# Mutating a helical minibinder against an Erwiniaceae glyoxalase

The binder covers a surface of this Erwiniaceae glyoxalase made of a short helix with an exposed phenylalanine, a neighboring loop that mixes acidic and hydrophobic side chains, and a charged loop further along. The binder has 93 residues, forming two helices and a tail. All structures and binding effects described here come from prediction, and none is measured in a laboratory.

Target sequence: MIMSLTTGVHHIGLAVSKLEESAEFFTKLLGWEEVKRREDYPAIFVKDESIMITLWKTQTEEPVNFDRKLNVGLHHLALRVKSKEKLFQLHDLLQANGIEIEFEPTLLRGGPSMHMMCYEPSGIRIEFHYSE

Starting binder: NERIRELEELIERLEFLIEELTVPVKIVYERYKAAYAAGNEAAVKILEEILSVLQQMRMELIEMLDDAEDELAALRSGGSYKPSYSSNRYYWQ

Backbone model:
């Protein structure tokens, strides 16, 4: 058996147009911890128990928006959720805080997995996925 | 021209239908959560199926809207607009 040369994702760097709002999406809504700030870029680093996301402010006042259809790069980012209850709670919290919901929690291809999709404040597409 | 007018009308109709579907999706979702919290397994199963069908219908309309908007943009740019070529309507398929 051939073992992979990597053991998982250490972190993901995202370019964001709304740095503070995107950081608050992870910290205030998802419960992640802010672990570092760079004032010069600027950038904000956030983590949960599994991975780190590094958020880097776009370096122009007219950034090219996220577009999964037109831009080579990220199509979406999927984050694991521990239960159906947490998925429901997360959806309701995001909606109450004005996050754009693409679709509510529903079965993935007839189940048993469930998922939902939204856009964080800078427009990056985020999936929340539950599987047993 | 005539195709542009057709697309503008189609886009308006699709936007209306997507909005009309959003109300029943929200209603079914709330009932689904309530059934889940109550431990009503039979209702959970039925509501999951209804929600899944409604969501699929809404996503199909959104894909049609995206296609229409891409075509309209191409026509308005004299055919030089290059639309996104999403290879499918459902990422999770």
């Amino acid at each position: 058996m051939i073992m992979s040369l990597t053991t998982g994702v250490h972190h993901i760097g995202l370019a964001v147009s709304k740095l503070e709002e995107s950081a608050e999406f992870f910290t205030k809504l998802l419960g992640w911890e802010e672990v570092k700030r760079r004032e010069d870029y600027p950038a904000i680093f956030v983590k949960d128990e599994s991975i780190m996301i590094t958020l880097w402010k776009t370096q122009t006042e007219e950034p090219v928006n996220f577009d999964r259809k037109l831009n080579v790069g990220l199509h979406h980012l999927a984050l694991r959720v521990k239960s159906k209850e947490k998925l429901f709670q997360l959806h309701d919290l995001l909606q109450a805080n004005g996050i754009e919901i693409e679709f509510e929690p529903t079965l993935l291809r007839g189940g048993p997995s469930m998922h939902m999709m939204c856009y964080e404040p800078s427009g990056i597409r985020i999936e929340f996925h539950y599987s047993e | 021209n005539e195709r542009i007018r057709e697309l503008e009308e189609l886009i308006e109709r699709l936007e209306f239908l997507i909005e009309e579907l959003t109300v029943p999706v929200k209603i079914v979702y709330e009932r689904y959560k309530a059934a889940y919290a109550a431990g009503n397994e039979a209702a959970v199963k039925i509501l999951e199926e209804i929600l899944s069908v409604l969501q699929q219908m809404r996503m199909e309309l959104i894909e049609m809207l995206d296609d229409a908007e891409d075509e309209l943009a191409a026509l308005r740019s004299g055919g030089s607009y290059k639309p996104s070529y999403s290879s499918n309507r459902y990422y999770w398929q």

Every mutation is in the binder, and each mutant is compared with the baseline, the best design up to that point.

## Y29Q/R58M

Y29Q/R58M is predicted to bind far more weakly. In the baseline, Y29 on the first helix lies against target F88, H91, E104 and P105 and hydrogen bonds to H91, while R58 on the second helix forms a salt bridge with target E104. The mutant gives up a ring and a charge together and cannot be placed reliably, so their separate costs are unknown.

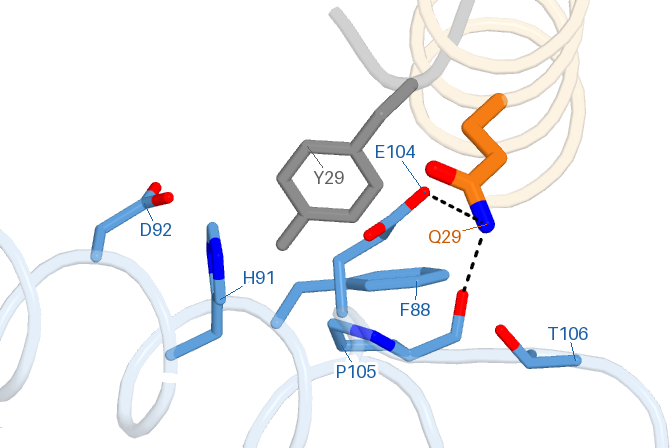
Y29Q near target F88, H91, E104 and P105, with the old side chain in gray, the new one in orange and target residues in blue. Here and below, any dashes link polar atoms that lie close in one sampled model; a bond that most other predictions lack is treated as absent in the text.

## S84T

S84T leaves predicted binding essentially unchanged. The serine, in the binder's tail, rests against target K69 and hydrogen bonds to its backbone. With threonine the binder moves somewhat, and the residue only grazes target D67. The serine's hydrogen bond therefore seems dispensable, and the baseline stays.

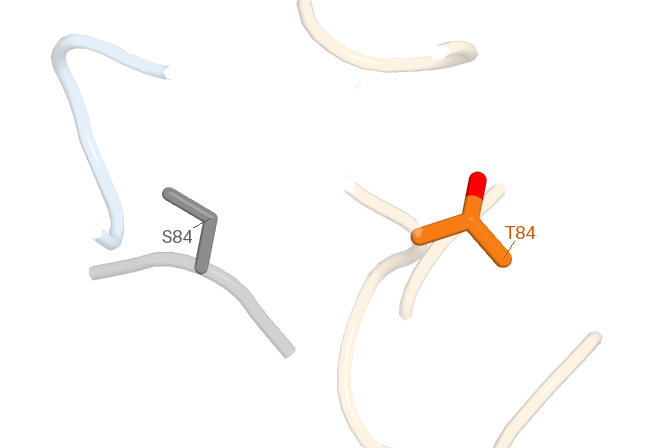
S84T, with the old binder superposed on the new pose and no target residue close enough to draw.

## Y32D/E48M

Y32D/E48M is strongly disfavored by the calculation. Y32 on the first helix covers target F88 and M114, and E48 on the second pairs with target K84 while touching L107. Aspartate is a poor match for a hydrophobic patch, and methionine cannot form a salt bridge. Either could explain the result, but the mutant yields no trustworthy complex to inspect.

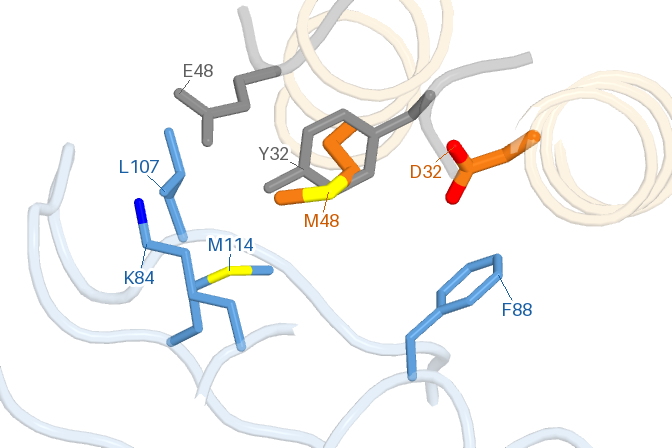
Y32D/E48M, shown with target K84, F88, L107 and M114.

## V25Q/R58N

With V25Q/R58N, predicted binding is weaker. V25 on the first helix only brushes target E104, whereas R58 forms a salt bridge with it. Asparagine, like methionine earlier, removes that charge, and again the binder's placement is uncertain. The lost ion pair is a reasonable suspect, although neither mutant changes R58 alone.

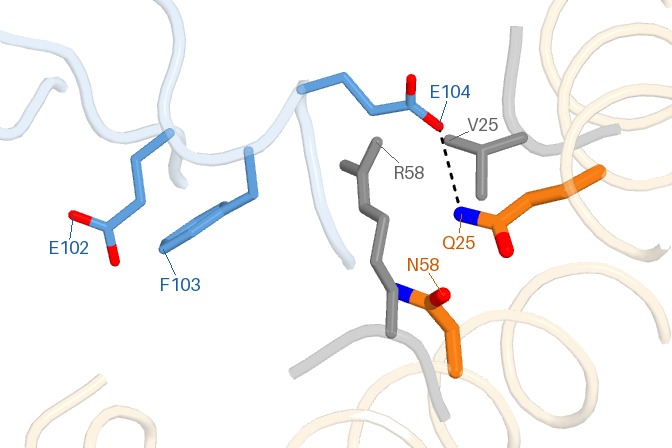
V25Q/R58N beside target E102, F103 and E104.

## K26H/Y36N

K26H/Y36N is predicted to bind more weakly. On the first helix, histidine turns the lysine's glancing contact with target E104 into packing and a hydrogen bond. Y36 lies across target K84, E85 and F88 and hydrogen bonds to E85; in a shifted complex, asparagine hydrogen bonds to K84 and E85 and still touches F88. The new polar contacts may not repay the loss of the ring's broad surface, though the histidine could also carry a cost.

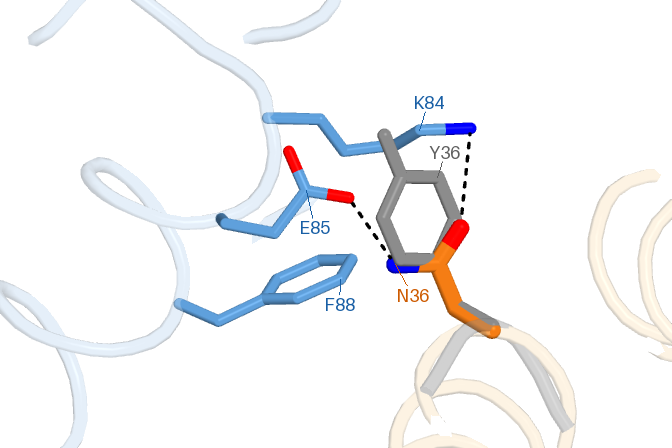
Y36N next to target K84, E85 and F88.

## S52V/W92F

S52V/W92F is predicted to bind more tightly and becomes the baseline. On the second helix, a serine that scarcely reaches target T106 gives way to a valine that sits against L107, a natural hydrophobic pairing. In the tail, tryptophan contacts target F103, L108 and H115, and phenylalanine keeps only F103. The binder also resettles, letting its Q55 hydrogen bond to target T106 and the P105 backbone. The gain could come from either mutation or both.

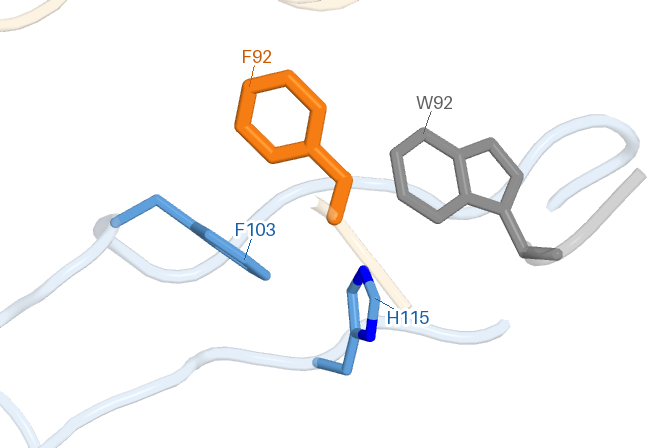
W92F with target F103 and H115, the old binder superposed on the new pose.

## Y36T/E48R

For Y36T/E48R, predicted binding is much weaker, and no dependable arrangement emerges. Threonine is probably too short to cover target K84, E85 and F88 as Y36 does. Arginine, meanwhile, puts a positive charge where E48 pairs with target K84. Lost packing and repulsion are both plausible causes.

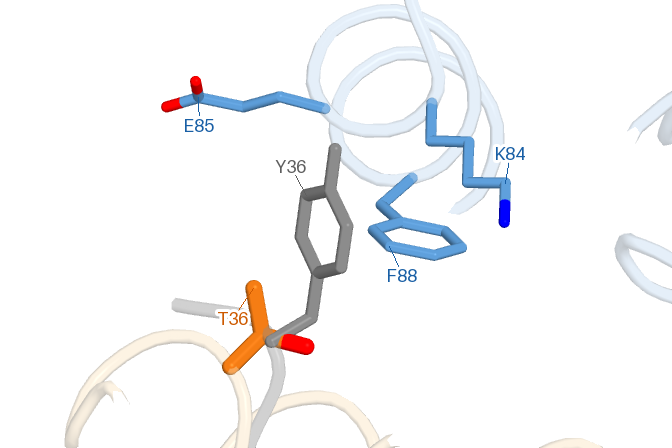
Y36T near target K84, E85 and F88, with the mutant superposed on the baseline pose.

## V25I

The calculation is indifferent to V25I. Isoleucine, like valine, makes only marginal contact with target E104, so the extra carbon apparently finds nothing useful to bury. Valine stays.

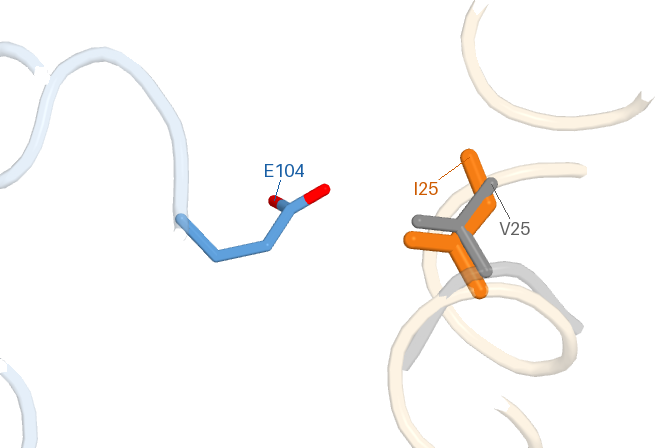
V25I alongside target E104.

## Y29I/Q93Y

Y29I/Q93Y is predicted to bind much more weakly, with no reliable model of the complex. Isoleucine is hydrophobic, but it lacks the flat ring that Y29 sets among target F88, H91, E104 and P105, and the hydroxyl that bonds to H91. The binder's terminal Q93 only skims target H76, H115, M117 and E127. Losing Y29 looks the likelier cause, but a bulky terminal tyrosine could contribute.

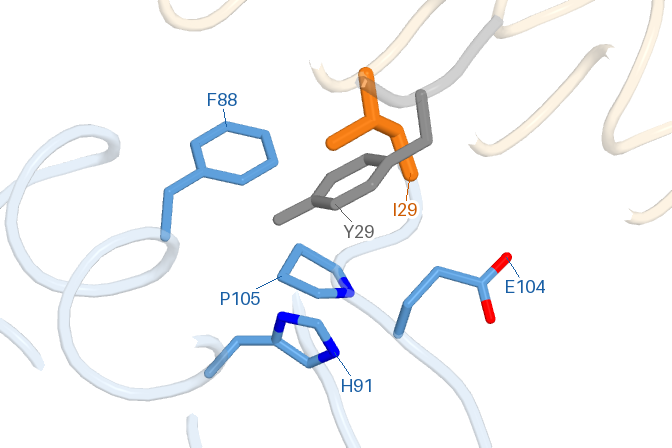
Y29I among target F88, H91, E104 and P105.

## D70K

D70K is strongly favored by the calculation and is carried forward. The aspartate, late in the second helix, forms a salt bridge with target K69. Lysine pairs with target D67 instead and lays its long aliphatic stem against target K69 and L70.

The binder shifts as well. Its E63 gains a salt bridge with target R68, its M59 meets target E102, and its Q55 moves a backbone hydrogen bond from target P105 to E104. Since binder E63 and D67 already offer negative charge to target K69, a lysine here probably complements this mixed-charge loop better than another acid.

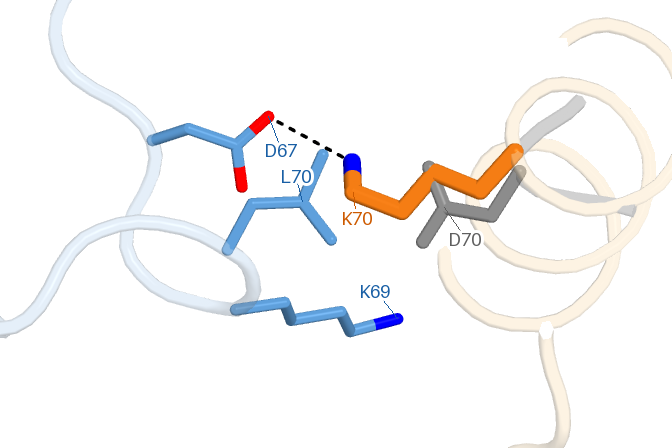
D70K with target D67, K69 and L70, the old binder superposed on the new pose.

## E19A/E63D

E19A/E63D makes no appreciable difference to predicted binding and is not kept. Position 19, on the first helix, has no persistent contact with the target as either residue. E63 forms salt bridges with target R68 and K69; the shorter aspartate loses R68, but keeps K69 and adds a hydrogen bond to it through the backbone.

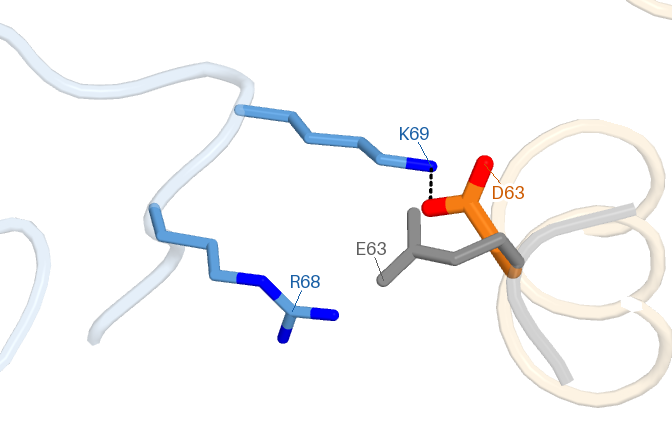
E63D in the E19A/E63D mutant, beside target R68 and K69.

## E63D

E63D alone is also neutral in the calculation, so glutamate stays. The same local exchange occurs at target R68 and K69. Elsewhere, binder R58 gains a hydrogen bond to the target E102 backbone, while binder Q55 loses its bond to the E104 backbone. Either acid seems adequate here, and the bridge to R68 appears replaceable.

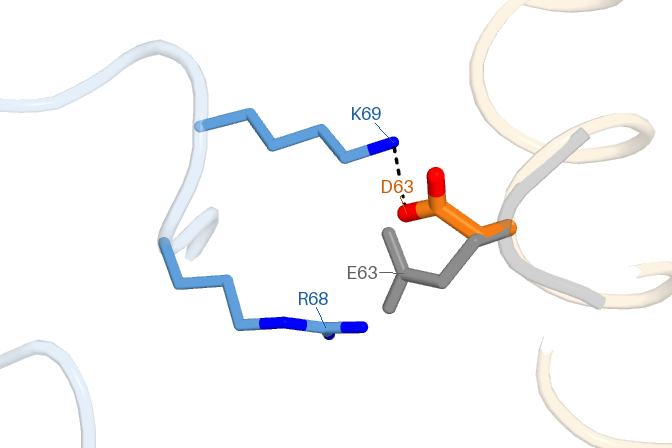
E63D on its own, beside target R68 and K69.

## Y29Q/Y32L

Predicted binding is far weaker for Y29Q/Y32L. Glutamine still touches target F88 and hydrogen bonds to the P105 backbone, but gives up the tyrosine's contacts with H91 and E104. Leucine keeps no lasting hold on target F88 or M114. The binder slips, and its M59 leaves target E102 and F103. The two rings together appear to seat the first helix, and through it the second.

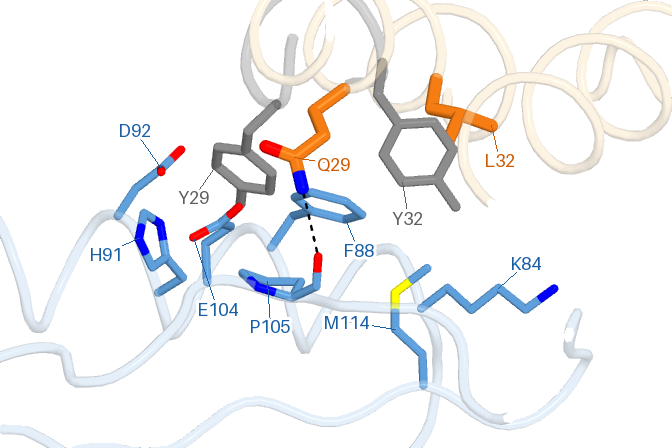
Y29Q/Y32L with target residues including F88, H91, E104, P105 and M114.

## Q55R

Q55R is predicted to bind far more weakly. The glutamine, on the second helix, hydrogen bonds to target T106 and to both the side chain and backbone of E104. Arginine lies against target F103 and T106 but makes none of these bonds. Binder M59 and Y91 also lose target F103, and binder D66 ends up near the similarly charged target D67. Although nearby acids might seem to invite arginine, the site apparently needs a compact amide that can both donate and accept hydrogen bonds.

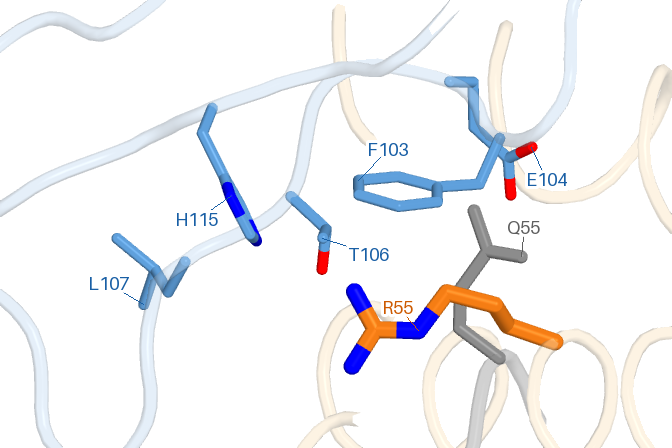
Q55R amid target F103, E104, T106, L107 and H115.

## E48R/D67T

The calculation heavily disfavors E48R/D67T. Binder E48 and D67, both on the second helix, normally pair with target K84 and K69 respectively. Arginine leaves K84 and L107 for target F88, threonine makes no consistent contact, and the binder adopts a different orientation. Removing charge pairs at opposite ends of the helix may undo its register, though the blame cannot be divided.

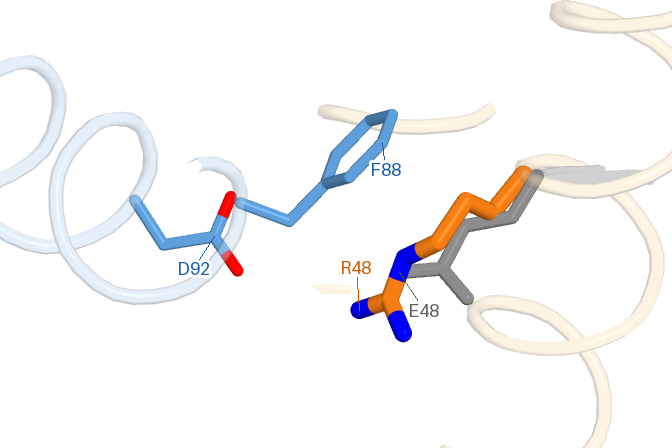
E48R near target F88 and D92, with the old binder superposed on the new pose.

## R31A

Predicted binding holds level with R31A, which is not adopted. Neither arginine nor alanine at this first-helix position engages the target regularly, which likely explains the tolerance.

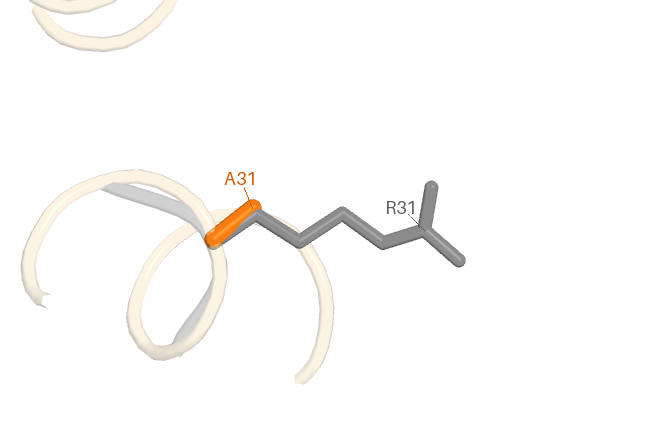
R31A, with no target residue near enough to draw.

## S84T

S84T, now on a baseline containing S52V/W92F/D70K, again leaves the prediction about the same. In this complex, neither serine nor threonine maintains contact with the target, and serine stays.

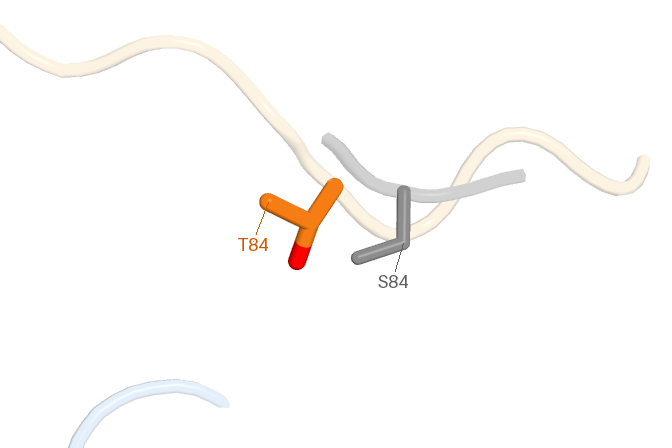
S84T, with no target residue within drawing distance.

## K70Q

K70Q is predicted to bind much more weakly. Glutamine loses the lysine's salt bridge with target D67 and its packing against L70, and only grazes K69. Binder Q55 also loses its hydrogen bond to target T106, binder E63 its bridge to R68, and binder Y81 its contact with L70. The benefit of D70K therefore seems to involve more than removing an acid.

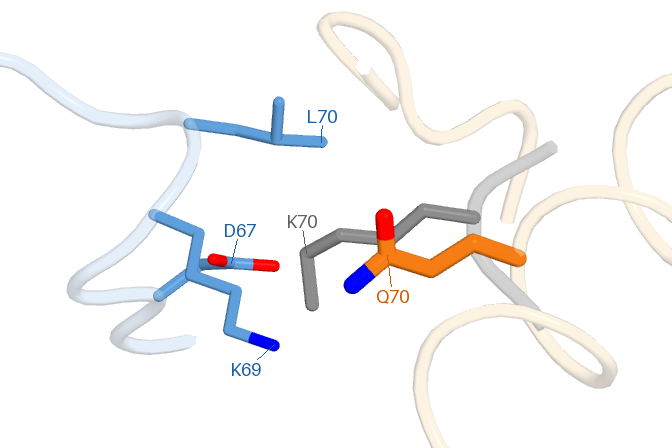
K70Q facing target D67, K69 and L70.

## K70Y

With K70Y, predicted binding is far weaker. Tyrosine preserves the packing against target K69 and L70, and offers target D67 a hydrogen bond in place of the salt bridge. Further away, binder Q55 loses target T106 and binder Y91 loses target F103. Taken with aspartate and glutamine, this suggests that the position needs positive charge as well as reach.

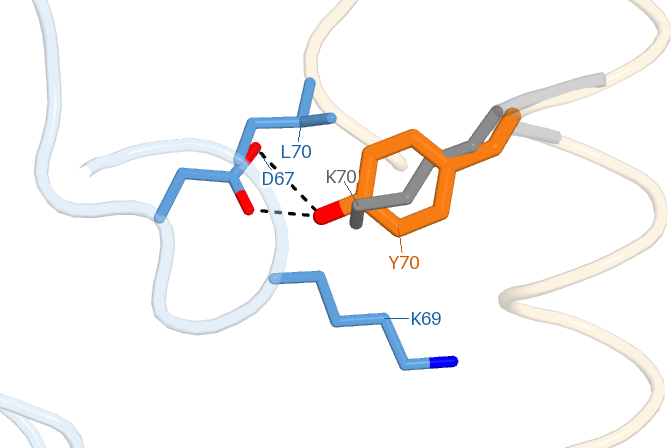
K70Y facing target D67, K69 and L70.

## The resulting design

The best design carries S52V/W92F/D70K. It is predicted to bind far more tightly than the starting binder, and its interface is modelled with confidence.

Final binder: NERIRELEELIERLEFLIEELTVPVKIVYERYKAAYAAGNEAAVKILEEILVVLQQMRMELIEMLDDAEKELAALRSGGSYKPSYSSNRYYFQ

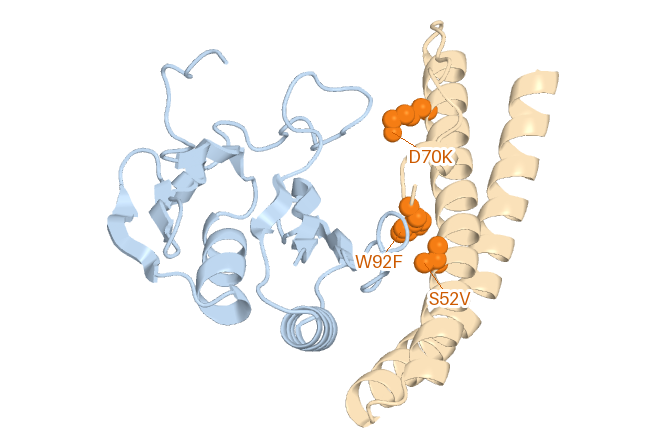
The whole final complex, with the target in pale blue, the binder in pale orange and the side chains that differ from the start as orange spheres.

## What this target wants from a binder

Around target F88, the predictions favor broad aromatic side chains: binder Y29, Y32 and Y36, with Y29 also hydrogen bonding to target H91. They favor an acid at binder position 48 for target K84, and arginine at 58 for target E104. All of this evidence comes from double mutants, so the individual contributions remain uncertain.

Along the target loop from E102 to L107, the calculation favors glutamine at binder position 55 for its hydrogen bonds, and the combination of a small hydrophobe at 52 with phenylalanine at 92. At the target loop from D67 to L70, it favors lysine at binder position 70, beside acids that engage target K69; position 63 accepts either glutamate or aspartate. Binder positions 19, 25, 31 and 84 tolerate the substitutions tried.

The predictions argue against replacing the first helix's tyrosines with smaller residues, putting arginine at 48 or 55, or giving up the positive charge at 70, even for a side chain that touches the same target residues.